Interface mutations in a minibinder against methionine synthase

The target was methionine synthase from Bacillota, possibly represented by only one of its domains. Its binding site combined a largely hydrophobic helical surface, bearing two arginines, with a neighbouring patch of strands and loops. A series of mutants of a 93-residue minibinder was ranked against this site, each compared with the best variant up to that point, termed the working design. All structures and mutational effects were computed, and none was measured experimentally.

Target sequence: MDIYEEIRRNLLGGKADEVVNLIKKAIAVCYPPESVLKEGLILGVDTLAYKFRNSEVCVPEALRVARALNAGLRCLTPYLDQGGARQCTAVIGTVEGDVHDIGKNLVKIYLSTLNIDMVDLGVDVTKEEFVEAAVENEAKLVMASALLPTTVCELRGIIEELERAGIRDKVIVFVGGLSVSREYADEIGADYYTRDAIELRDFLNKNLSKILKEI

Starting binder sequence: PNVEITRSGDRLEARFTADGEDYTVTGDLYETFVFLTLFDENGRFELSMPQLKEDGDIFLPNVVDISLKVPPDSEAERIAGEVLKRMLDIFRQ

Modelled complex:
Amino acid sequence: MDIYEEIRRNLLGGKADEVVNLIKKAIAVCYPPESVLKEGLILGVDTLAYKFRNSEVCVPEALRVARALNAGLRCLTPYLDQGGARQCTAVIGTVEGDVHDIGKNLVKIYLSTLNIDMVDLGVDVTKEEFVEAAVENEAKLVMASALLPTTVCELRGIIEELERAGIRDKVIVFVGGLSVSREYADEIGADYYTRDAIELRDFLNKNLSKILKEI
Amino acid sequence: PNVEITRSGDRLEARFTADGEDYTVTGDLYETFVFLTLFDENGRFELSMPQLKEDGDIFLPNVVDISLKVPPDSEAERIAGEVLKRMLDIFRQ
């Protein structure tokens, strides 16, 4: 059984401590951190979604797997920061009133592989905090997540606060989250909309230099 | 456990006490998704498990959007998990 399969098995078993131990073991013997992420954690999450849909995993089991995933991601994140010149700084957060962080954490991880300096504001982040962090860190990208239908309106507030602070034209705004539609993103004046951390990484890998020239 | 789930239209609600705290579980049915959420006594999110709804099927989104603030292996986690499963079963049937 290879190390990636061992990680996936323990992830799907909800064994957070073992997932962390296996990740540390894999890194210690020089497995590529990106491969550990993709083959161990991401493939395991896809397997969870498949099993849940087919009633092979129930809700309590899925919760334990999600906890183990979060622990694994936290453990792996420091090793994913690759060398090379930093392209820019991004601030990322989940909007006020919302505490969903797994999608945000995956975005942070994937964009770190592109030498984007990710400033993670956490969850329940006010529009003022987004703007303050963007100014303080000289961020070019502002990335906001809203998962609940009741918190989507906070995305508009962030854009309005950026305008009020006079820096809207100095940043590129990305929005995402389950409850965010492309139509709403366009309505509030966001620059880009995304549903998927991998798609966002691939989009930026191709287009970031062009996008940065626009500001 | 014997947690009662009540329904009002497209919303399911249940309340329970665990480890000395009161919790509220909600299930909210929308056209294209279902939100399953646990709130603590202060109205703060403690757990969220949103689902996609397509062609009568309800399933986890592409990458897991589950938020977990309750302690691992807590009474709240166990009861919430059971209630969330029951709410999904109601929406699927």
């Amino acid at each position: 059984m290879d190390i990636y399969e061992e990680i996936r098995r323990n992830l799907l078993g909800g064994k957070a401590d073992e997932v962390v131990n296996l990740i540390k073991k894999a890194i210690a013997v020089c497995y590529p951190p990106e491969s550990v992420l993709k083959e161990g954690l991401i493939l395991g999450v896809d397997t969870l979604a498949y099993k849940f849909r087919n009633s092979e995993v129930c809700v309590p089991e899925a919760l334990r797997v999600a906890r183990a995933l979060n622990a694994g991601l936290r453990c792996l994140t420091p090793y994913l920061d690759q060398g090379g010149a930093r392209q820019c700084t991004a601030v990322i957060g989940t909007v006020e009133g919302d505490v969903h962080d797994i999608g945000k954490n995956l975005v942070k991880i994937y964009l770190s592989t592109l030498n984007i300096d990710m400033v993670d504001l956490g969850v329940d982040v006010t529009k003022e905090e987004f703007v303050e962090a963007a100014v303080e860190n000289e961020a070019k990208l502002v990335m906001a997540s809203a998962l609940l239908p009741t918190t989507v309106c906070e995305l508009r507030g962030i854009i309005e606060e950026l305008e009020r602070a006079g820096i809207r034209d100095k940043v590129i705004v990305f929005v995402g989250g389950l409850s965010v539609s492309r139509e709403y993103a366009d309505e509030i004046g966001a620059d880009y909309y995304t549903r998927d951390a991998i798609e966002l990484r691939d989009f930026l890998n191709k287009n970031l230099s062009k996008i940065l020239k626009e500001i | 456990p014997n947690v009662e789930i009540t329904r009002s239209g497209d919303r399911l609600e249940a309340r329970f006490t665990a480890d000395g705290e009161d919790y509220t579980v909600t299930g909210d049915l929308y056209e294209t998704f279902v939100f399953l959420t646990l709130f603590d006594e202060n109205g703060r999110f403690e757990l969220s498990m949103p689902q996609l709804k397509e062609d009568g099927d309800i399933f986890l989104p592409n990458v897991v959007d589950i938020s977990l603030k309750v302690p691992p292996d807590s009474e709240a986690e166990r009861i919430a998990g059971e209630v969330l499963k029951r709410m999904l079963d109601i929406f699927r049937q």

With Lys85 to Gln, the binder was predicted to rank far above the starting design. Lys85, in the binder's helix, had rested against target Val59. Glutamine kept that contact, reached target Cys58 and formed a hydrogen bond to the Val59 backbone. A neutral amide pairs well with exposed main chain and costs less to bury than a charge, which may explain the gain. This mutant became the working design.

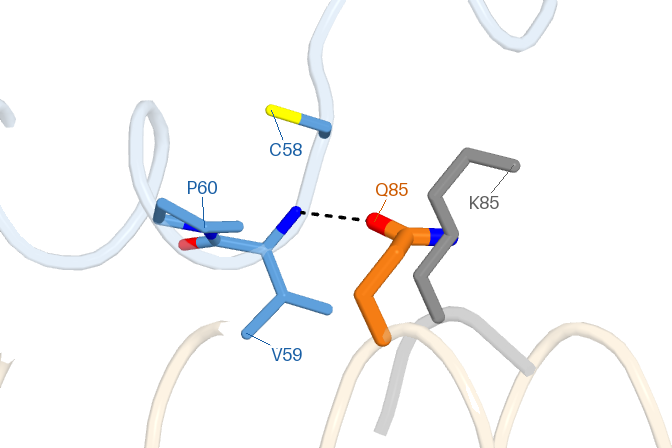
Lys85 to Gln beside target Cys58, Val59 and Pro60, with the old side chain in gray, the new one in orange and target residues in blue. Here and below, any dashes link polar atoms that lie close in one sampled model; the description keeps to bonds found in a majority of the models.

Leu52 to Phe with Leu60 to Arg lowered predicted binding. Both leucines lay in binder strands, Leu52 against target Leu178 and Leu60 against target Leu48, Ala49 and Phe52. The new phenylalanine found no lasting partner, while the arginine formed a salt bridge with target Asp196. That charge pair apparently could not repay the lost hydrophobic packing, and neither mutation was kept.

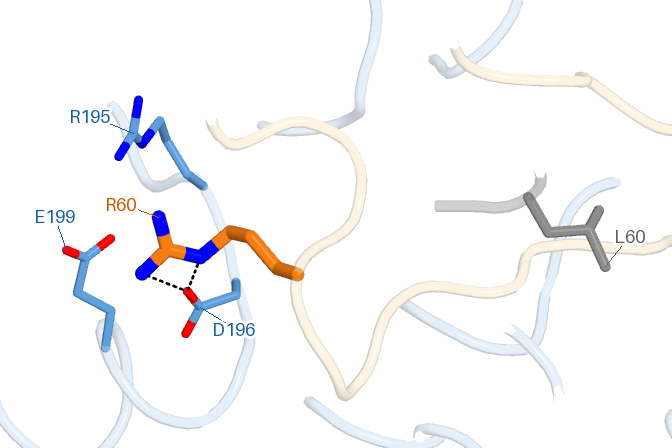
Leu60 to Arg near target Arg195, Asp196 and Glu199, with the old binder superimposed on the new pose.

Phe33 to Ala with Phe35 to Trp was predicted to reduce affinity. Within this binder strand, alanine gave up the contact of Phe33 with target Leu178, whereas tryptophan retained target Leu148 and Pro149 and added Leu147. One enlarged ring seemed a poor substitute for two spread across the nonpolar patch. The working design was unchanged.

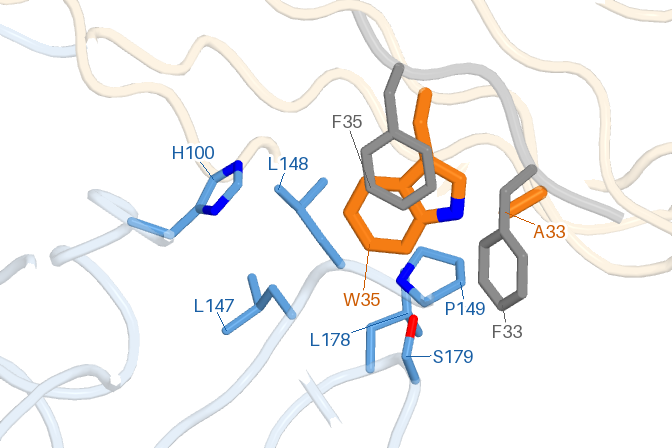
Phe33 to Ala and Phe35 to Trp with target His100, Leu147, Leu148, Pro149 and Leu178.

The computed effect of Pro50 to Glu with Asp57 to Tyr on binding was strongly negative. The strand residue Pro50 had fitted against target His100 and Leu178, but glutamate only grazed Leu178. In a binder loop, tyrosine replaced the salt bridge to target Arg53 with a marginal contact. The binder also shifted, losing its Ser48 hydrogen bond to target His100. A charge beside leucine, the broken ion pair or both may have been responsible, and the mutant was discarded.

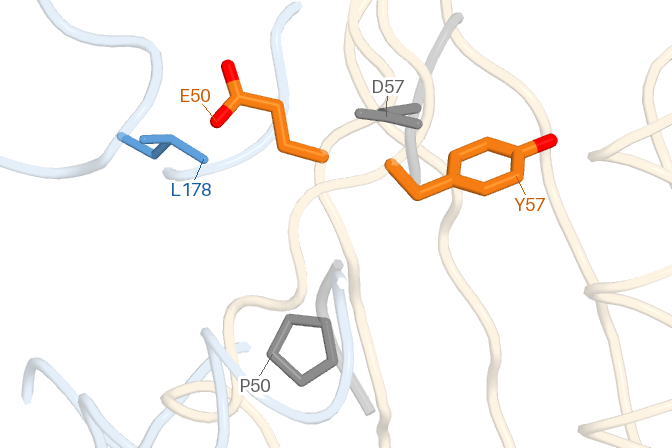
Pro50 to Glu and Asp57 to Tyr with target Leu178, the old binder overlaid on the new pose.

Val64 to Trp was expected to make the design bind about as well as before. This loop valine had touched target Val45 and Leu48. Tryptophan spread over target Ile42, Val45, Leu69, Leu73, Ile102 and Leu106, and its backbone bonded to that of Gly103. Losses elsewhere, including the hydrogen bond from binder Asp65 to the same glycine, may have offset the wider packing. Valine stayed in the working design.

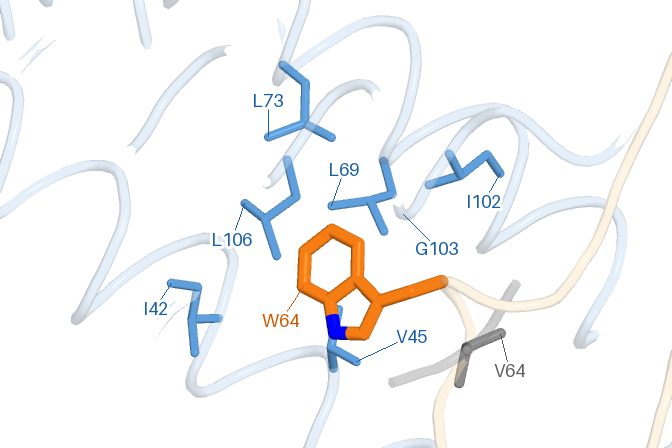
Val64 to Trp among target Ile42, Val45, Leu69, Leu73, Ile102, Gly103 and Leu106.

Gln85 to Ile with Leu88 to His greatly weakened modelled binding. On the binder's helix, Gln85 had bonded to the backbone of target Val59, and Leu88 had leaned on target Phe52. The mutant could not be placed reliably on the target, so its contacts were unknown. Isoleucine cannot form a side-chain hydrogen bond and histidine is more polar than leucine, making either a plausible cause. Both were dropped.

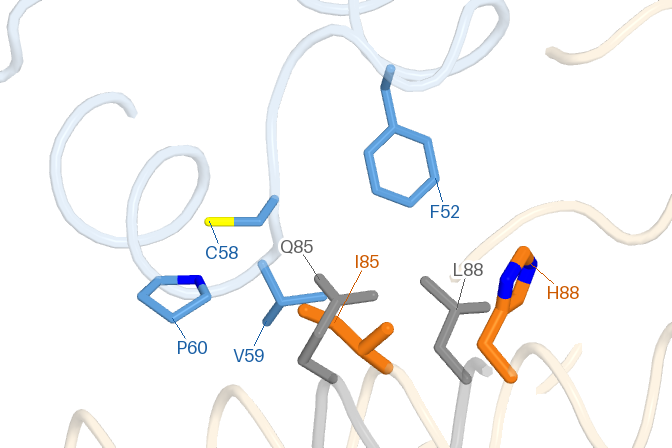
Gln85 to Ile and Leu88 to His with target Phe52, Cys58, Val59 and Pro60.

With Phe59 to Trp and Asp65 to Ile, the binder ranked far below the working design in predicted binding. Strand position 59 met target Arg53 with either ring. The loop residue Asp65, although close to the like charge of target Asp101, had hydrogen-bonded to the backbone of target Ile102 and Gly103. Isoleucine lay against target Ala66 instead, and the pose moved. The aspartate may have helped to locate the loop, though its role was not isolated. Neither mutation was retained.

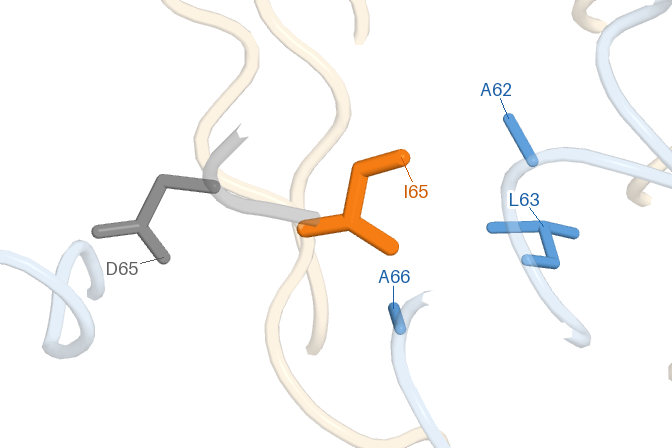
Asp65 to Ile near target Ala62, Leu63 and Ala66, with the old binder superimposed on the new pose.

Gln51 to Ile with Glu77 to Asp left predicted binding essentially level. Binder strand position 51 still contacted target Phe52, and the shorter acid in the helix preserved the salt bridge to target Arg67. The survival of both interactions probably accounted for the similar result, and the working design remained as it was.

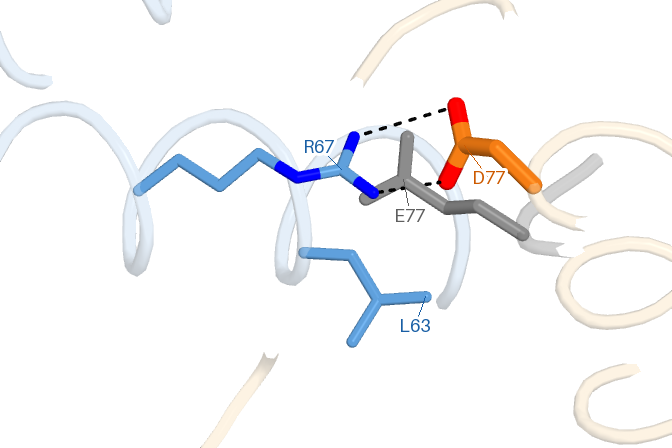
Glu77 to Asp beside target Leu63 and Arg67.

Leu60 to Tyr with Ser67 to Met was computed to be roughly neutral for affinity. Tyrosine kept target Phe52 but exchanged Leu48 and Ala49 for Cys58 and Val59, bonding to the latter's backbone. In the binder loop, methionine stayed against target Val99 and His100 without the serine's hydrogen bond to the Val99 backbone. The gains and losses appeared to balance, and the pair was not carried forward.

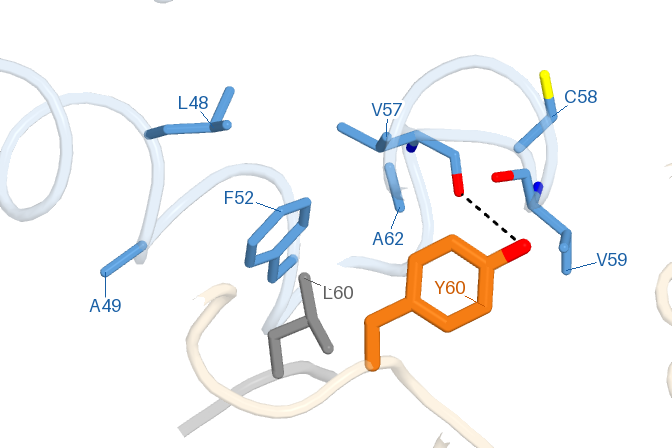
Leu60 to Tyr among target Leu48, Ala49, Phe52, Cys58 and Val59.

The predicted effect of Phe35 to Trp with Leu47 to Ala on binding was negative. Tryptophan added target Leu147 and Leu178 to the contacts at position 35, but binder Phe33 lost Leu178, and alanine on the next strand no longer reached target Leu63. Both mutants containing Trp35 had also removed a large hydrophobic side chain, so the tryptophan's own effect remained unresolved. This mutant was set aside.

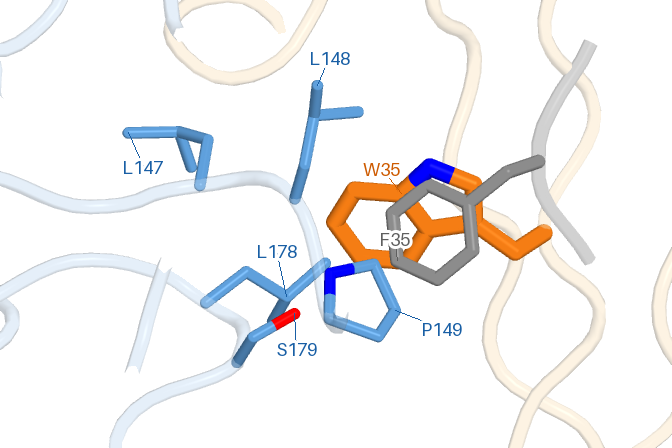
Phe35 to Trp against target Leu147, Leu148, Pro149 and Leu178.

Ile66 to Leu with Glu82 to Gln was expected to make the design bind worse. Binder loop position 66 kept target Ala66 and traded Ala62 for Leu63, while helix position 82 only brushed target Pro60 in either form. These small changes did not clearly explain the result, although binder Leu60 and Val64 also lost some helical packing. The pair was not adopted.

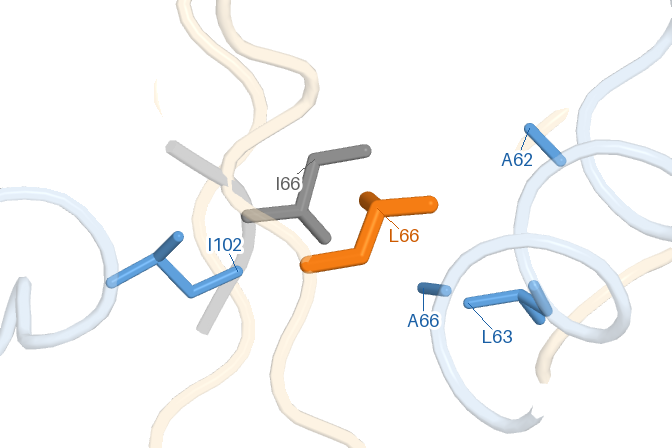
Ile66 to Leu with target Ala62, Leu63, Ala66 and Ile102.

Gln51 to Leu with Val64 to Ser strengthened predicted binding. Leucine maintained the strand's contact with target Phe52, offering the ring a more hydrophobic partner. Serine gave up the loop's packing against target Val45 and Leu48, but its backbone bonded to target Asn105, and binder Val63 took over the Val45 contact. Since Ile51 had brought no evident gain in an earlier pair, hydrophobicity alone seemed an insufficient explanation, and side-chain shape or loop rearrangement may have contributed. Both mutations entered the working design.

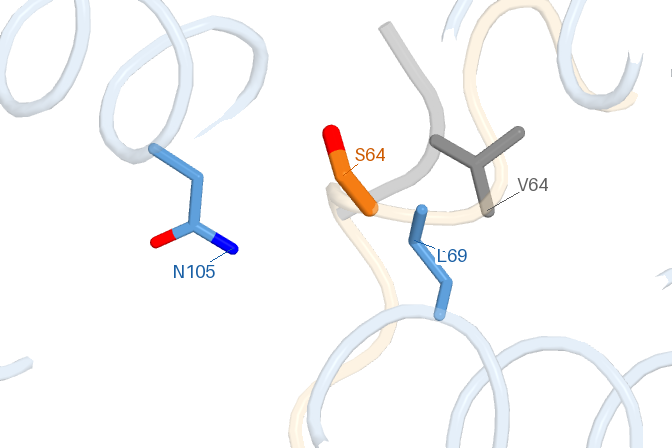
Val64 to Ser near target Leu69 and Asn105, with the old binder overlaid on the new pose.

With Phe45 to Gln and Asn62 to Gly, both in loops, the binder was predicted to rank below this new working design. Glutamine still met target Val99, whereas glycine lost the asparagine's faint contacts with target Val45 and Leu106. A polar amide may have suited Val99 less well, or glycine may have loosened its loop. Neither was kept.

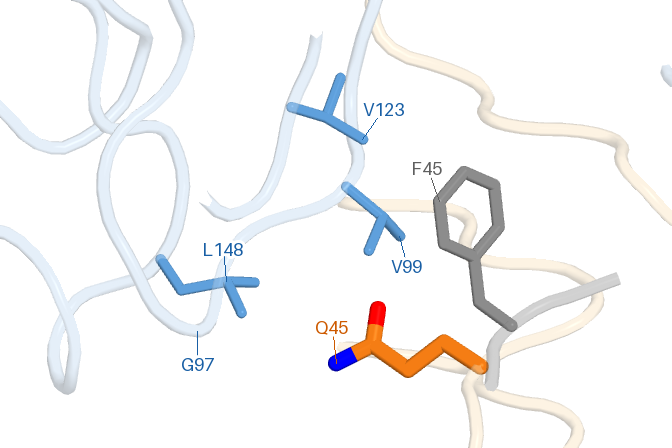
Phe45 to Gln beside target Gly97, Val99, Val123 and Leu148.

Leu68 to Asp with Arg92 to Asn brought computed binding down. The loop leucine had lain against target Leu63 and Arg67. Aspartate formed a salt bridge with Arg67 instead, and the backbone of binder Val70 lost its hydrogen bond to that arginine. In the helix, asparagine lacked the bonds Arg92 had made to target Ser55 and the Phe52 backbone. The new ion pair presumably fell short of these losses, and the mutant was rejected.

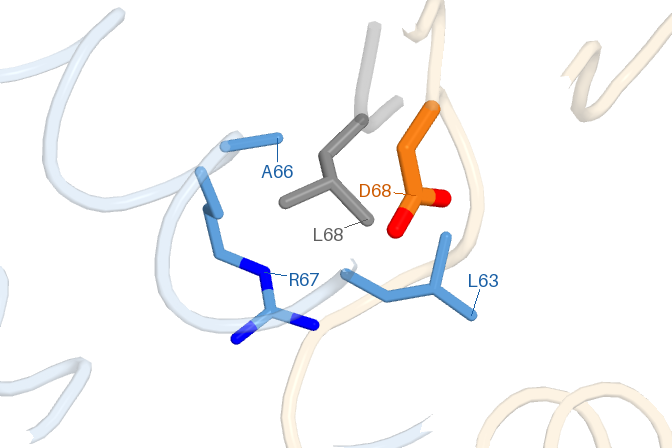
Leu68 to Asp with target Leu63, Ala66 and Arg67.

Phe45 to Val with Glu54 to Leu was predicted to enhance affinity. Valine kept the loop against target Val99 and added Leu148, while the adjacent binder Arg44 gained a salt bridge to target Asp124. Strand position 54 went from skimming target Arg53 to having no stable contact. A compact nonpolar residue may have seated the loop better, although the two mutations were not separated. Both were carried forward.

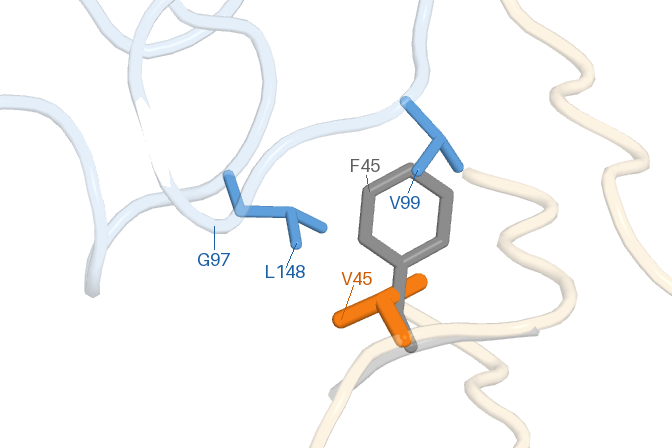
Phe45 to Val near target Gly97, Val99 and Leu148, with the old binder superimposed on the new pose.

The best design of the series thus combined Phe45 to Val, Gln51 to Leu, Glu54 to Leu, Val64 to Ser and Lys85 to Gln. It ranked far above the start in predicted binding, and its interface was modelled with confidence.

Final binder sequence: PNVEITRSGDRLEARFTADGEDYTVTGDLYETFVFLTLFDENGRVELSMPLLKLDGDIFLPNVSDISLKVPPDSEAERIAGEVLQRMLDIFRQ

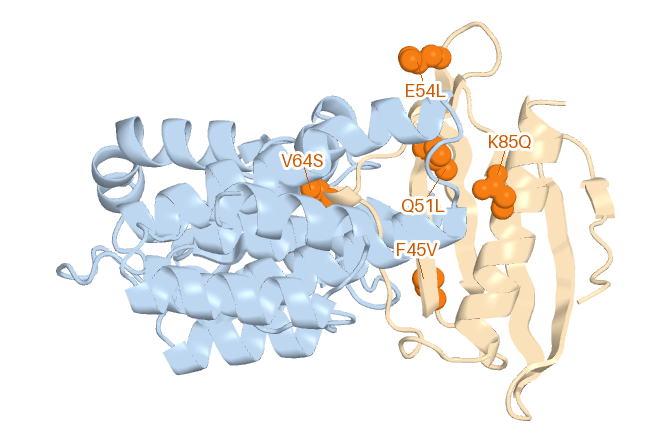
The final complex, with the target in pale blue, the binder in pale orange and side chains differing from the start as orange spheres.

Overall, the predictions favoured broad hydrophobic coverage supported by well-placed polar groups. The clearest preference, from a single mutation, was for glutamine at binder position 85, bonded to the backbone of target Val59. Nonpolar side chains at binder positions 47, 49, 51, 60, 63, 66, 68 and 88 covered the target's helices, while binder Phe33, Phe35, Val45 and Pro50 covered the patch around target Val99, Leu148 and Leu178. Target Arg67 accepted either acid at binder position 77, alongside a backbone bond from Val70, and position 64 accommodated both large and small residues.

With the caution that the evidence came from paired mutations, the predictions also favoured keeping binder Asp65 and Arg92. They disfavoured trimming Phe33 or Leu47 to alanine and placing charged or polar side chains at positions 45, 50, 60, 68 or 88, even where a new salt bridge resulted.